The starting design was a nanobody (VHH) of 112 residues, modelled against the strands and neighboring loops of a DUF1292 domain-containing protein.

Target sequence: MDPFNIKTGFGEHEVTLTILPHENGYYKVIYFGGVLGAVRYENDTDLWEVVPPEEVEAGDLPLYQDDLSGDRLKIVLDEETVDEIGEEIEQMINQK

Starting nanobody: EVQLVESGGGLVQAGGSLRLSCVASGITDLNDLMAWYRQPPGNERDWVATIQEDETNYADSVKGRFTVSRDNAKNTLYLQMNSLEPEDTATYYCWDLLHKIWGQGTLVTVSS

The two are predicted to dock like this:
């Protein structure tokens, strides 16, 4: 499955995230060219959850570096953000 | 079919400047994630910079010296390299994540 972009909201802001599907069934979440982490749908909980970092393959992109200037919206893969990302991924997967 | 063609490499003295170009052909959106990588002789490919929409990121080793920009009318991505050092010697590659496409590369040699 090819990479795709999603848009997700943070308050009154909207950001673009790039989603890179992995053959192990998780999705890397990329923000400004850096890997924030990965998410996976968990059948046991029926929820999208963060993949433990040790399970995530590095790939060609660097890990996301924190914005030292504070000019960039900080993205944290908390439960609510992961839920929104999961919904957007599901919409892309279920499009015919 | 999307293709990426880099150009602008060459031999330059330390302290000099070069601007690399990456011309995209086919259907591509330069607002999507694009990146520059480089491969020093005998070494693995290193990330240099990314651009997505108008936001850029740089590796620490090039921050302040290199600038990525784009010209959507020409479907071209640029890498402006200033204050070049011998350590910047490498083949530079343009990369398109969404299409999984690399260019052929352009060689930059920085002499002492």
């Amino acid at each position: 499955m090819d990479p795709f972009n999603i848009k997700t909201g943070f308050g009154e802001h909207e950001v673009t995230l790039t989603i890179l599907p992995h053959e192990n069934g998780y999705y890397k979440v990329i923000y400004f060219g850096g890997v924030l982490g990965a998410v996976r749908y968990e059948n046991d909980t029926d929820l999208w959850e963060v993949v433990p970092p040790e399970e995530v393959e590095a790939g060609d992109l660097p890990l996301y570096q924190d914005d030292l200037s504070g000019d960039r919206l900080k993205i944290v893969l908390d439960e609510e953000t992961v839920d929104e990302i999961g919904e957007e991924i599901e919409q892309m997967i279920n499009q015919k | 079919e999307v293709q990426l063609v880099e150009s602008g490499g060459g031999l330059v003295q330390a302290g000099g400047s070069l601007r690399l170009s990456c011309v995209a052909s086919g259907i591509t959106d330069l607002n999507d994630l694009m990146a520059w990588y480089r491969q020093p002789p005998g070494n693995e490919r290193d990330w240099v910079a990314t651009i997505q929409e108008d936001e850029t990121n740089y590796a620490d080793s090039v921050k302040g010296r290199f600038t990525v920009s784009r010209d959507n009318a020409k479907n071209t991505l640029y890498l402006q390299m200033n204050s070049l050092e011998p350590e910047d010697t490498a083949t530079y590659y343009c990369w398109d994540l969404l299409h999984k496409i690399w260019g052929q590369g352009t060689l930059v040699t920085v002499s002492s």

Residues are numbered sequentially along each chain, not by an antibody scheme. All structures and outcomes here were computed, and none was measured at the bench.

In CDR1, D32 hydrogen-bonded to target N5 and L33 lay against target G33. In CDR2, T50 and N57 bonded to the backbone of target F32, E55 leaned on that residue, E53 bonded to target T16, and the T56 backbone bonded to target R72. Framework residues Y37 and W47, with W95 of CDR3, met the target loop of D60, L61 and P62, while CDR3's L98 and K100 rested on target P3.

Round 1 made three swaps in CDR2, E53T, T56N and N57R, and predicted binding was weaker than for the starting design. These positions had supplied hydrogen bonds to target T16, R72 and F32, respectively. The variant could not be placed with confidence, so its contacts are unknown and no single swap can be blamed.

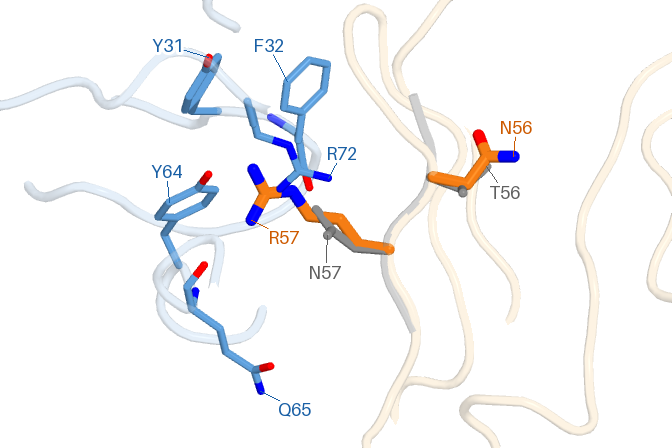
N57R and T56N laid onto the earlier pose near target F32 and R72, with old side chains gray, new ones orange and target residues blue. Here and below, any dashes link polar atoms that lie close in one sampled model; the text goes by what most predictions agree on, which may be fewer bonds.

Round 2 applied L30E, E55Q and L98M to the starting design. Predicted binding improved, and this variant became the parent, the best design so far. Binder position 30 made no lasting contact either way. Q55 still lay against target F32, M98 kept the contact with target P3, and the binder's L97 newly met target L20. Removing a charge beside an aromatic ring or adding a more flexible hydrophobic side chain may have helped, but neither was tested alone.

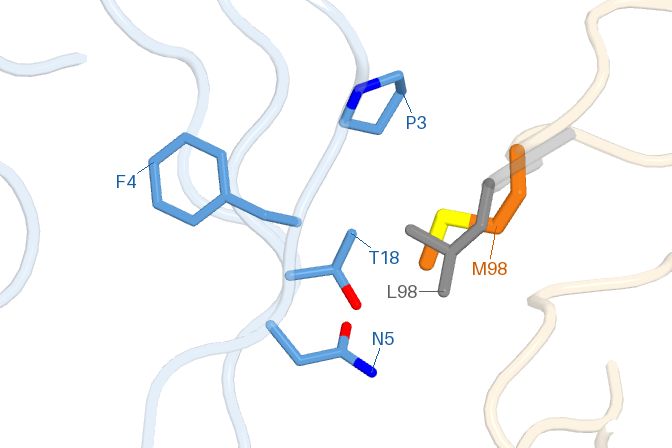
L98M beside target P3, F4, N5 and T18.

With L33N in CDR1 and E53T in CDR2, round 3 reduced predicted binding. In the parent, L33 had grazed target T18, I30, G33 and L61, and E53 had only brushed target K7 and T16. No reliable pose emerged for the variant. A polar amide may suit the largely nonpolar surroundings of position 33 poorly, though E53T could also have contributed.

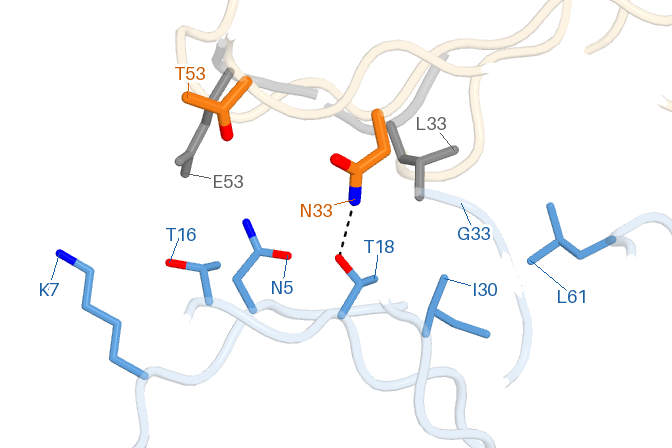
L33N and E53T with target K7, T16, T18, I30, G33 and L61.

Round 4 paired T50F with Q55D in CDR2 and gave weaker predicted binding. F50 reached target F32 as well as G33, D55 stayed against target F32, and M98 picked up target F4, but the backbone bond from T56 to target R72 disappeared. The added contact evidently did not compensate, perhaps because the ring crowded the loop or the charge at 55 had returned.

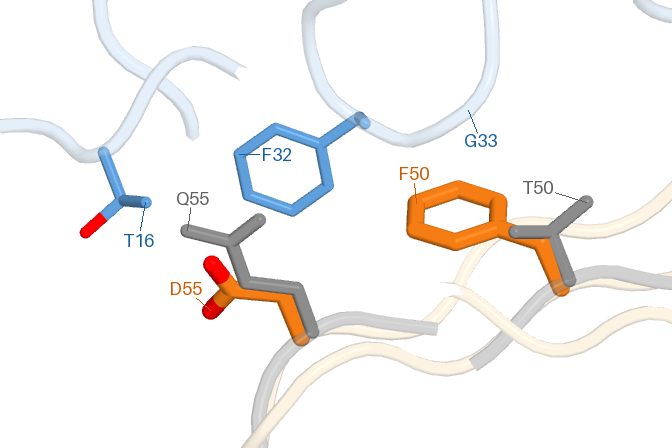
T50F and Q55D near target T16, F32 and G33.

D29S in CDR1 and T56I in CDR2 came in round 5, where predicted binding was stronger, and both were carried forward. Position 29 had no regular partner before or after. I56 gave up the backbone bond to target R72 and only skimmed target F32 and R72. The gains lay elsewhere: Q55 hydrogen-bonded to the backbones of target T16 and F32, and M98 reached target T18. The effect therefore seems indirect, possibly a small resettling of the loops.

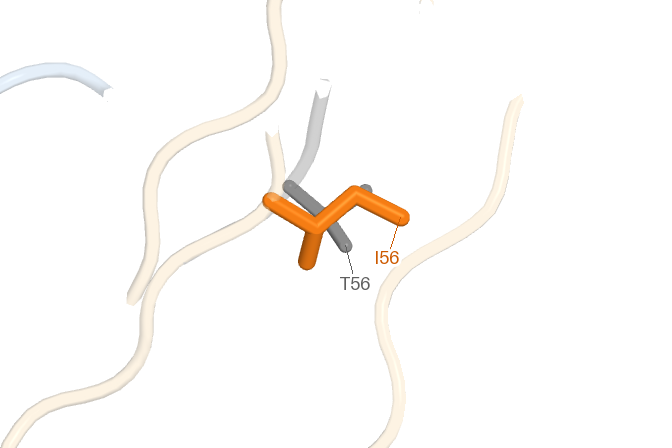
T56I, with no target residue near enough to be drawn.

Round 6 combined Q55L in CDR2 with W95V and K100E in CDR3, and predicted binding fell. All three positions lost touch with the target. Q55 had made its backbone bonds, W95 had covered target D60 and L61, and K100 had paired with target D2 while resting on P3. The binder moved, with Y37 trading its bond to the target D60 backbone for one to G33, and W47 leaving target P62. Leucine cannot hydrogen-bond through its side chain and valine lacks tryptophan's reach, so either could have loosened the fit.

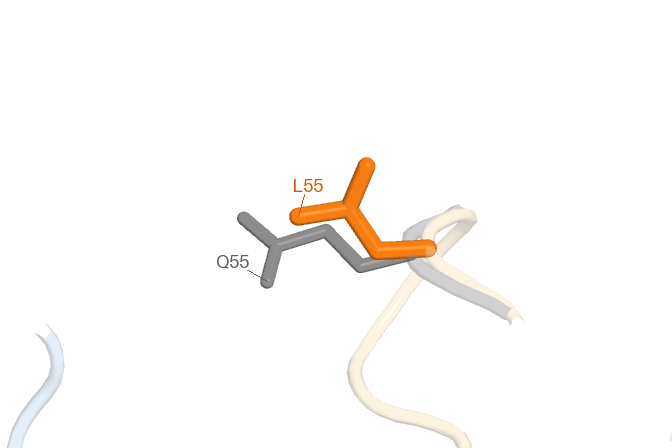
Q55L, with the old binder laid onto the new pose and no target residue close enough to show.

In round 7, L33I in CDR1 and N57D in CDR2 left predicted binding much weaker. L33 had sat against target I30, whereas I33 merely grazed target N5 and T18. D57, like N57, was only lightly in touch with target F32. Q55 lost its backbone bonds and M98 left target T18. Branching closer to the backbone at 33, or a new charge at 57, may have disturbed these neighbors.

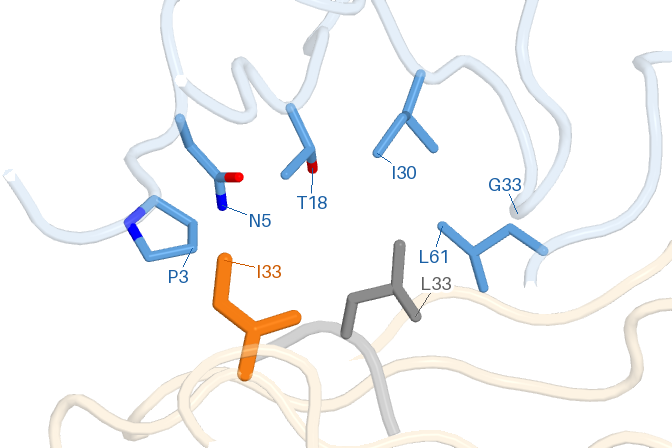
L33I among target N5, T18, I30, G33 and L61.

Round 8 introduced N31D in CDR1 with L97F and M98F in CDR3. Predicted binding was essentially unchanged, so the parent stayed. D31 kept the backbone bond to target N5. F97 extended leucine's contacts with target P3 and L20 to T18, I30 and L61, and F98 added target F4 and N5. T50 gained a bond to the target F32 backbone as Q55 lost its own, and K100 left target P3. The patch appeared to have room for aromatic rings, but wider contact brought no net gain.

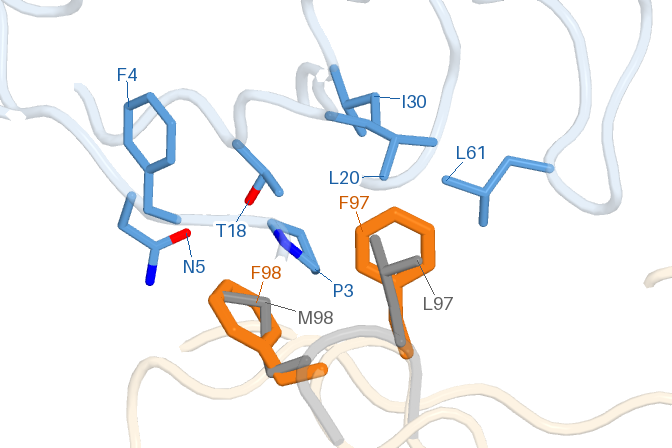
L97F and M98F beside target P3, F4, T18, L20, I30 and L61.

Round 9 placed aromatics in CDR1 and CDR2 through N31Y and Q55F, and predicted binding dropped sharply. Y31 preserved the backbone bond to target N5. F55 still lay against target F32 but could not reproduce glutamine's bonds to the backbones of target T16 and F32. That suggests the amide offered something nonpolar contact could not replace, although the bulk of Y31 may also have mattered.

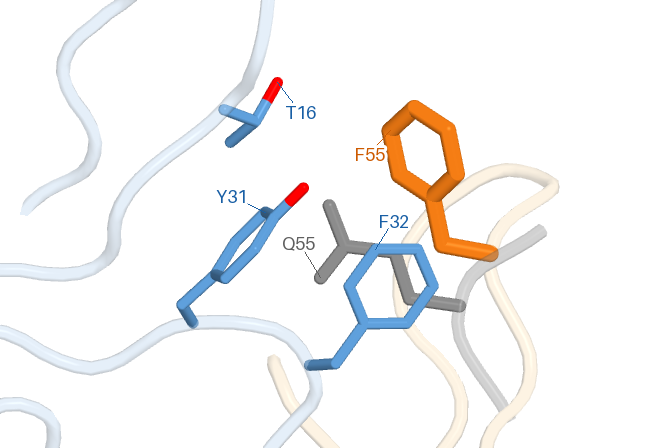
Q55F near target T16, Y31 and F32.

N31T, N57D and L97Q, one swap in each CDR, made up round 10, and predicted binding was greatly reduced. In the parent, N31 had bonded to target N5, N57 had brushed target F32 and R72, and L97 had rested on target P3 and L20. The variant's placement was too uncertain to read. A polar glutamine on that hydrophobic patch is one plausible cause, and N57D, shared with round 7, is another.

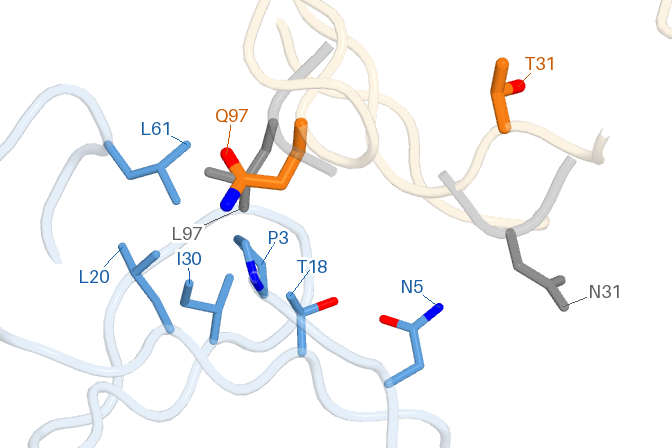
L97Q and N31T laid onto the earlier pose near target P3, N5 and L20.

Round 11 changed CDR3 with L97S and K100Y, giving far weaker predicted binding. The small serine lost target L20 and hardly reached P3. Y100 stayed on target P3 but could not form lysine's salt bridge to target D2. Q55 also lost its bond to target F32, and W95 left target D60. Stripping hydrophobic bulk from position 97 was a likely contributor.

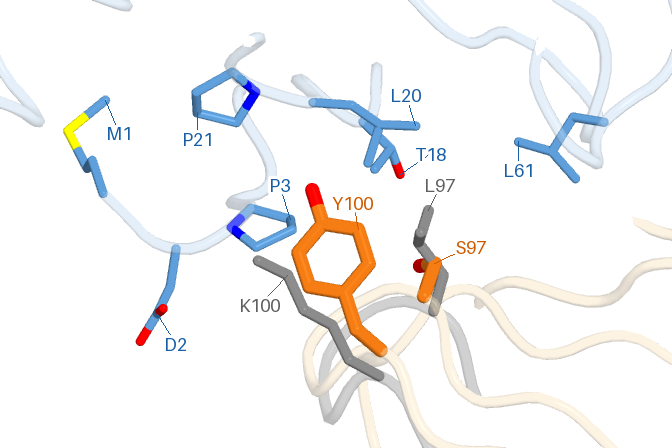
L97S and K100Y with target D2, P3 and L20.

For round 12 the swaps were I56F in CDR2 and L97I in CDR3, and predicted binding was reduced. F56 remained as marginal to target F32 and R72 as I56 had been. I97 touched target L61 in place of P3 and L20. The binder's L33 gained target G33, but Q55 lost its backbone bonds. Since isoleucine is as hydrophobic as leucine, shape may matter at 97 too.

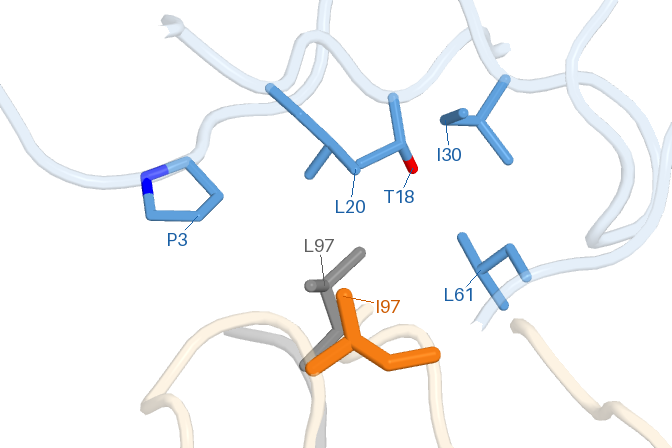
L97I among target P3, L20, I30 and L61.

Round 13 brought together L33I, I56D and L97K, one per CDR, and predicted binding was much weaker. No dependable pose was found to show what became of L33's contact with target I30, I56's light touch on target F32 and R72, or L97's contact with target P3 and L20. Lysine would put a charge on a nonpolar patch, and L33I had already appeared in a variant that fared poorly.

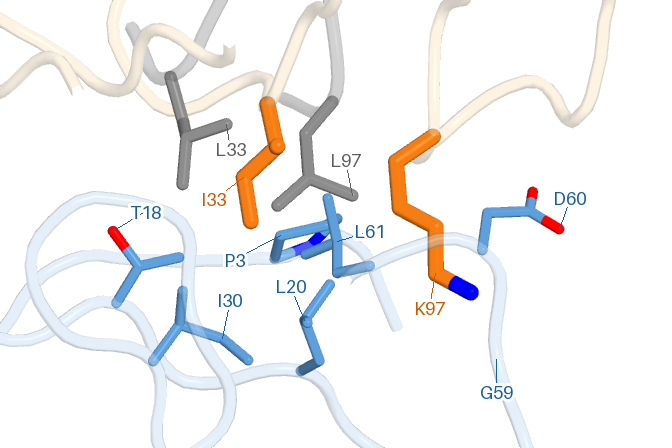
L33I and L97K near target P3, L20, I30 and L61.

Round 14 tested N31E in CDR1 and E53G in CDR2. Predicted binding was stronger, and the pair passed into the parent. E31 kept the backbone bond to target N5 and added a salt bridge to target K7, which the shorter D31 of round 8 had not made. G53 gave up only a faint contact with target T16, and Q55 lost its bond to target F32. Glutamate's reach is an attractive explanation, though glycine's flexibility may share the credit.

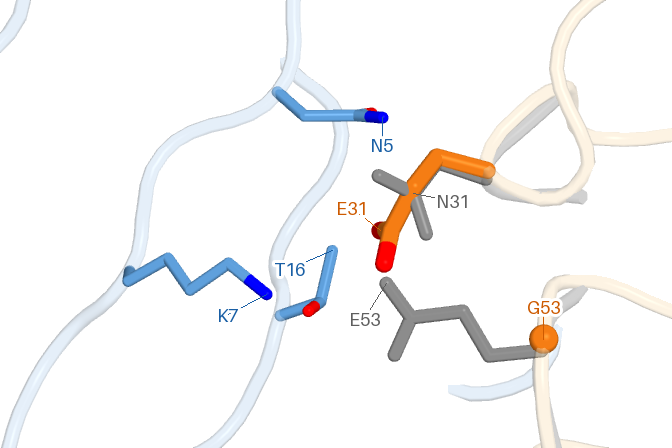
N31E and E53G with target N5, K7 and T16.

Round 15 added T28I in CDR1 with H99L and K100D in CDR3; predicted binding improved, and all three were kept. Positions 28 and 99 had no persistent contact before or after, and D100 lost lysine's contact with target P3. The contacts do not explain this gain. It does suggest that losing K100 was not in itself the problem in rounds 6 and 11.

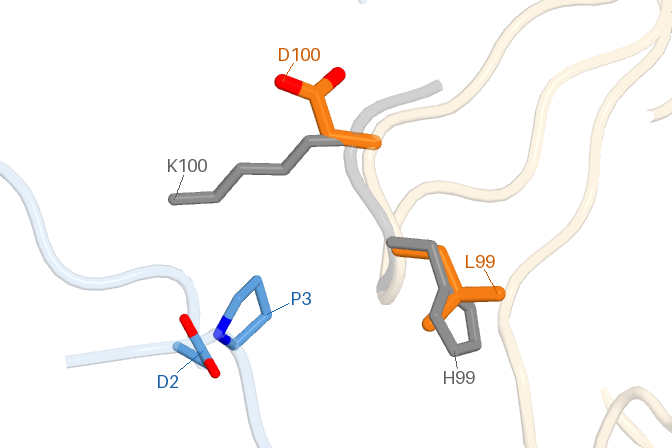
K100D and H99L near target D2 and P3.

Q52Y and N57Q, both in CDR2, followed in round 16 and greatly reduced predicted binding. Q52 had hydrogen-bonded to target N5 and T18, whereas Y52 simply lay against N5. The longer Q57 still touched target F32 but lost asparagine's bond to its backbone. The binder repositioned, E31 lost target N5 and K7, and Y37 moved its bond from target D60 to G33. The original amides probably helped hold the pose.

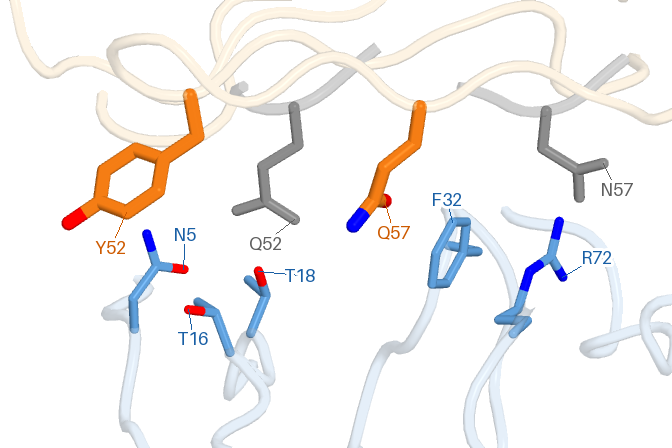
Q52Y and N57Q with target N5, T18 and F32.

The best design overall came from round 15, carrying T28I, D29S, L30E, N31E, E53G, E55Q, T56I, L98M, H99L and K100D. Its predicted binding was far stronger than the starting design's, although confidence in the modelled interface was only moderate.

Final nanobody: EVQLVESGGGLVQAGGSLRLSCVASGIISEEDLMAWYRQPPGNERDWVATIQGDQINYADSVKGRFTVSRDNAKNTLYLQMNSLEPEDTATYYCWDLMLDIWGQGTLVTVSS

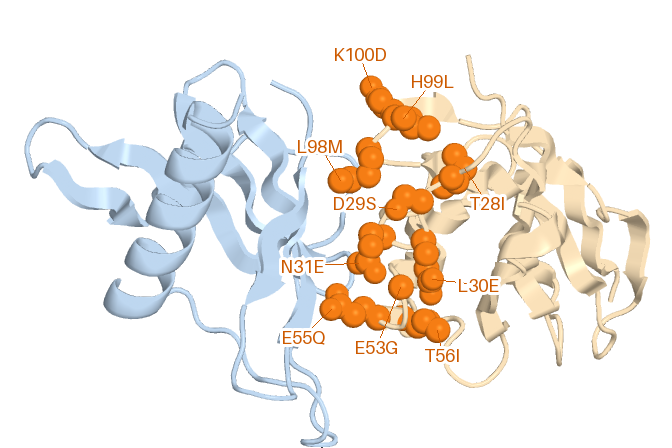
The final complex, with the target pale blue, the binder pale orange and side chains that differ from the start as orange spheres.

For this target, the predictions favor polar partners along the strands and nonpolar cover beside them, with the caveat that no swap was tested alone. On the polar side, they favor binder E31 reaching target N5, K7 and T16, Q52 bonding to target N5 and T18, and Q55 and N57 bonding to the backbones of target T16 and F32, respectively. The compact T50 sat against target G33. On the nonpolar side, they favor leucine at binder positions 33 and 97, near target I30 and L20, and methionine at 98 over target P3, F4 and T18; phenylalanines at 97 and 98 appeared tolerated. Binder Y37, W47 and W95 supplied aromatic cover for the target loop from D60 to P62.

The predictions argue against polar, charged or beta-branched replacements at 97, asparagine or isoleucine at 33, threonine at 53, and giving up Q52, Q55, N57 or W95. Binder positions 28 to 30, 99 and 100 looked more open to change. Extra contact from large rings was not enough to improve predicted binding, and well-placed amides were better left in place.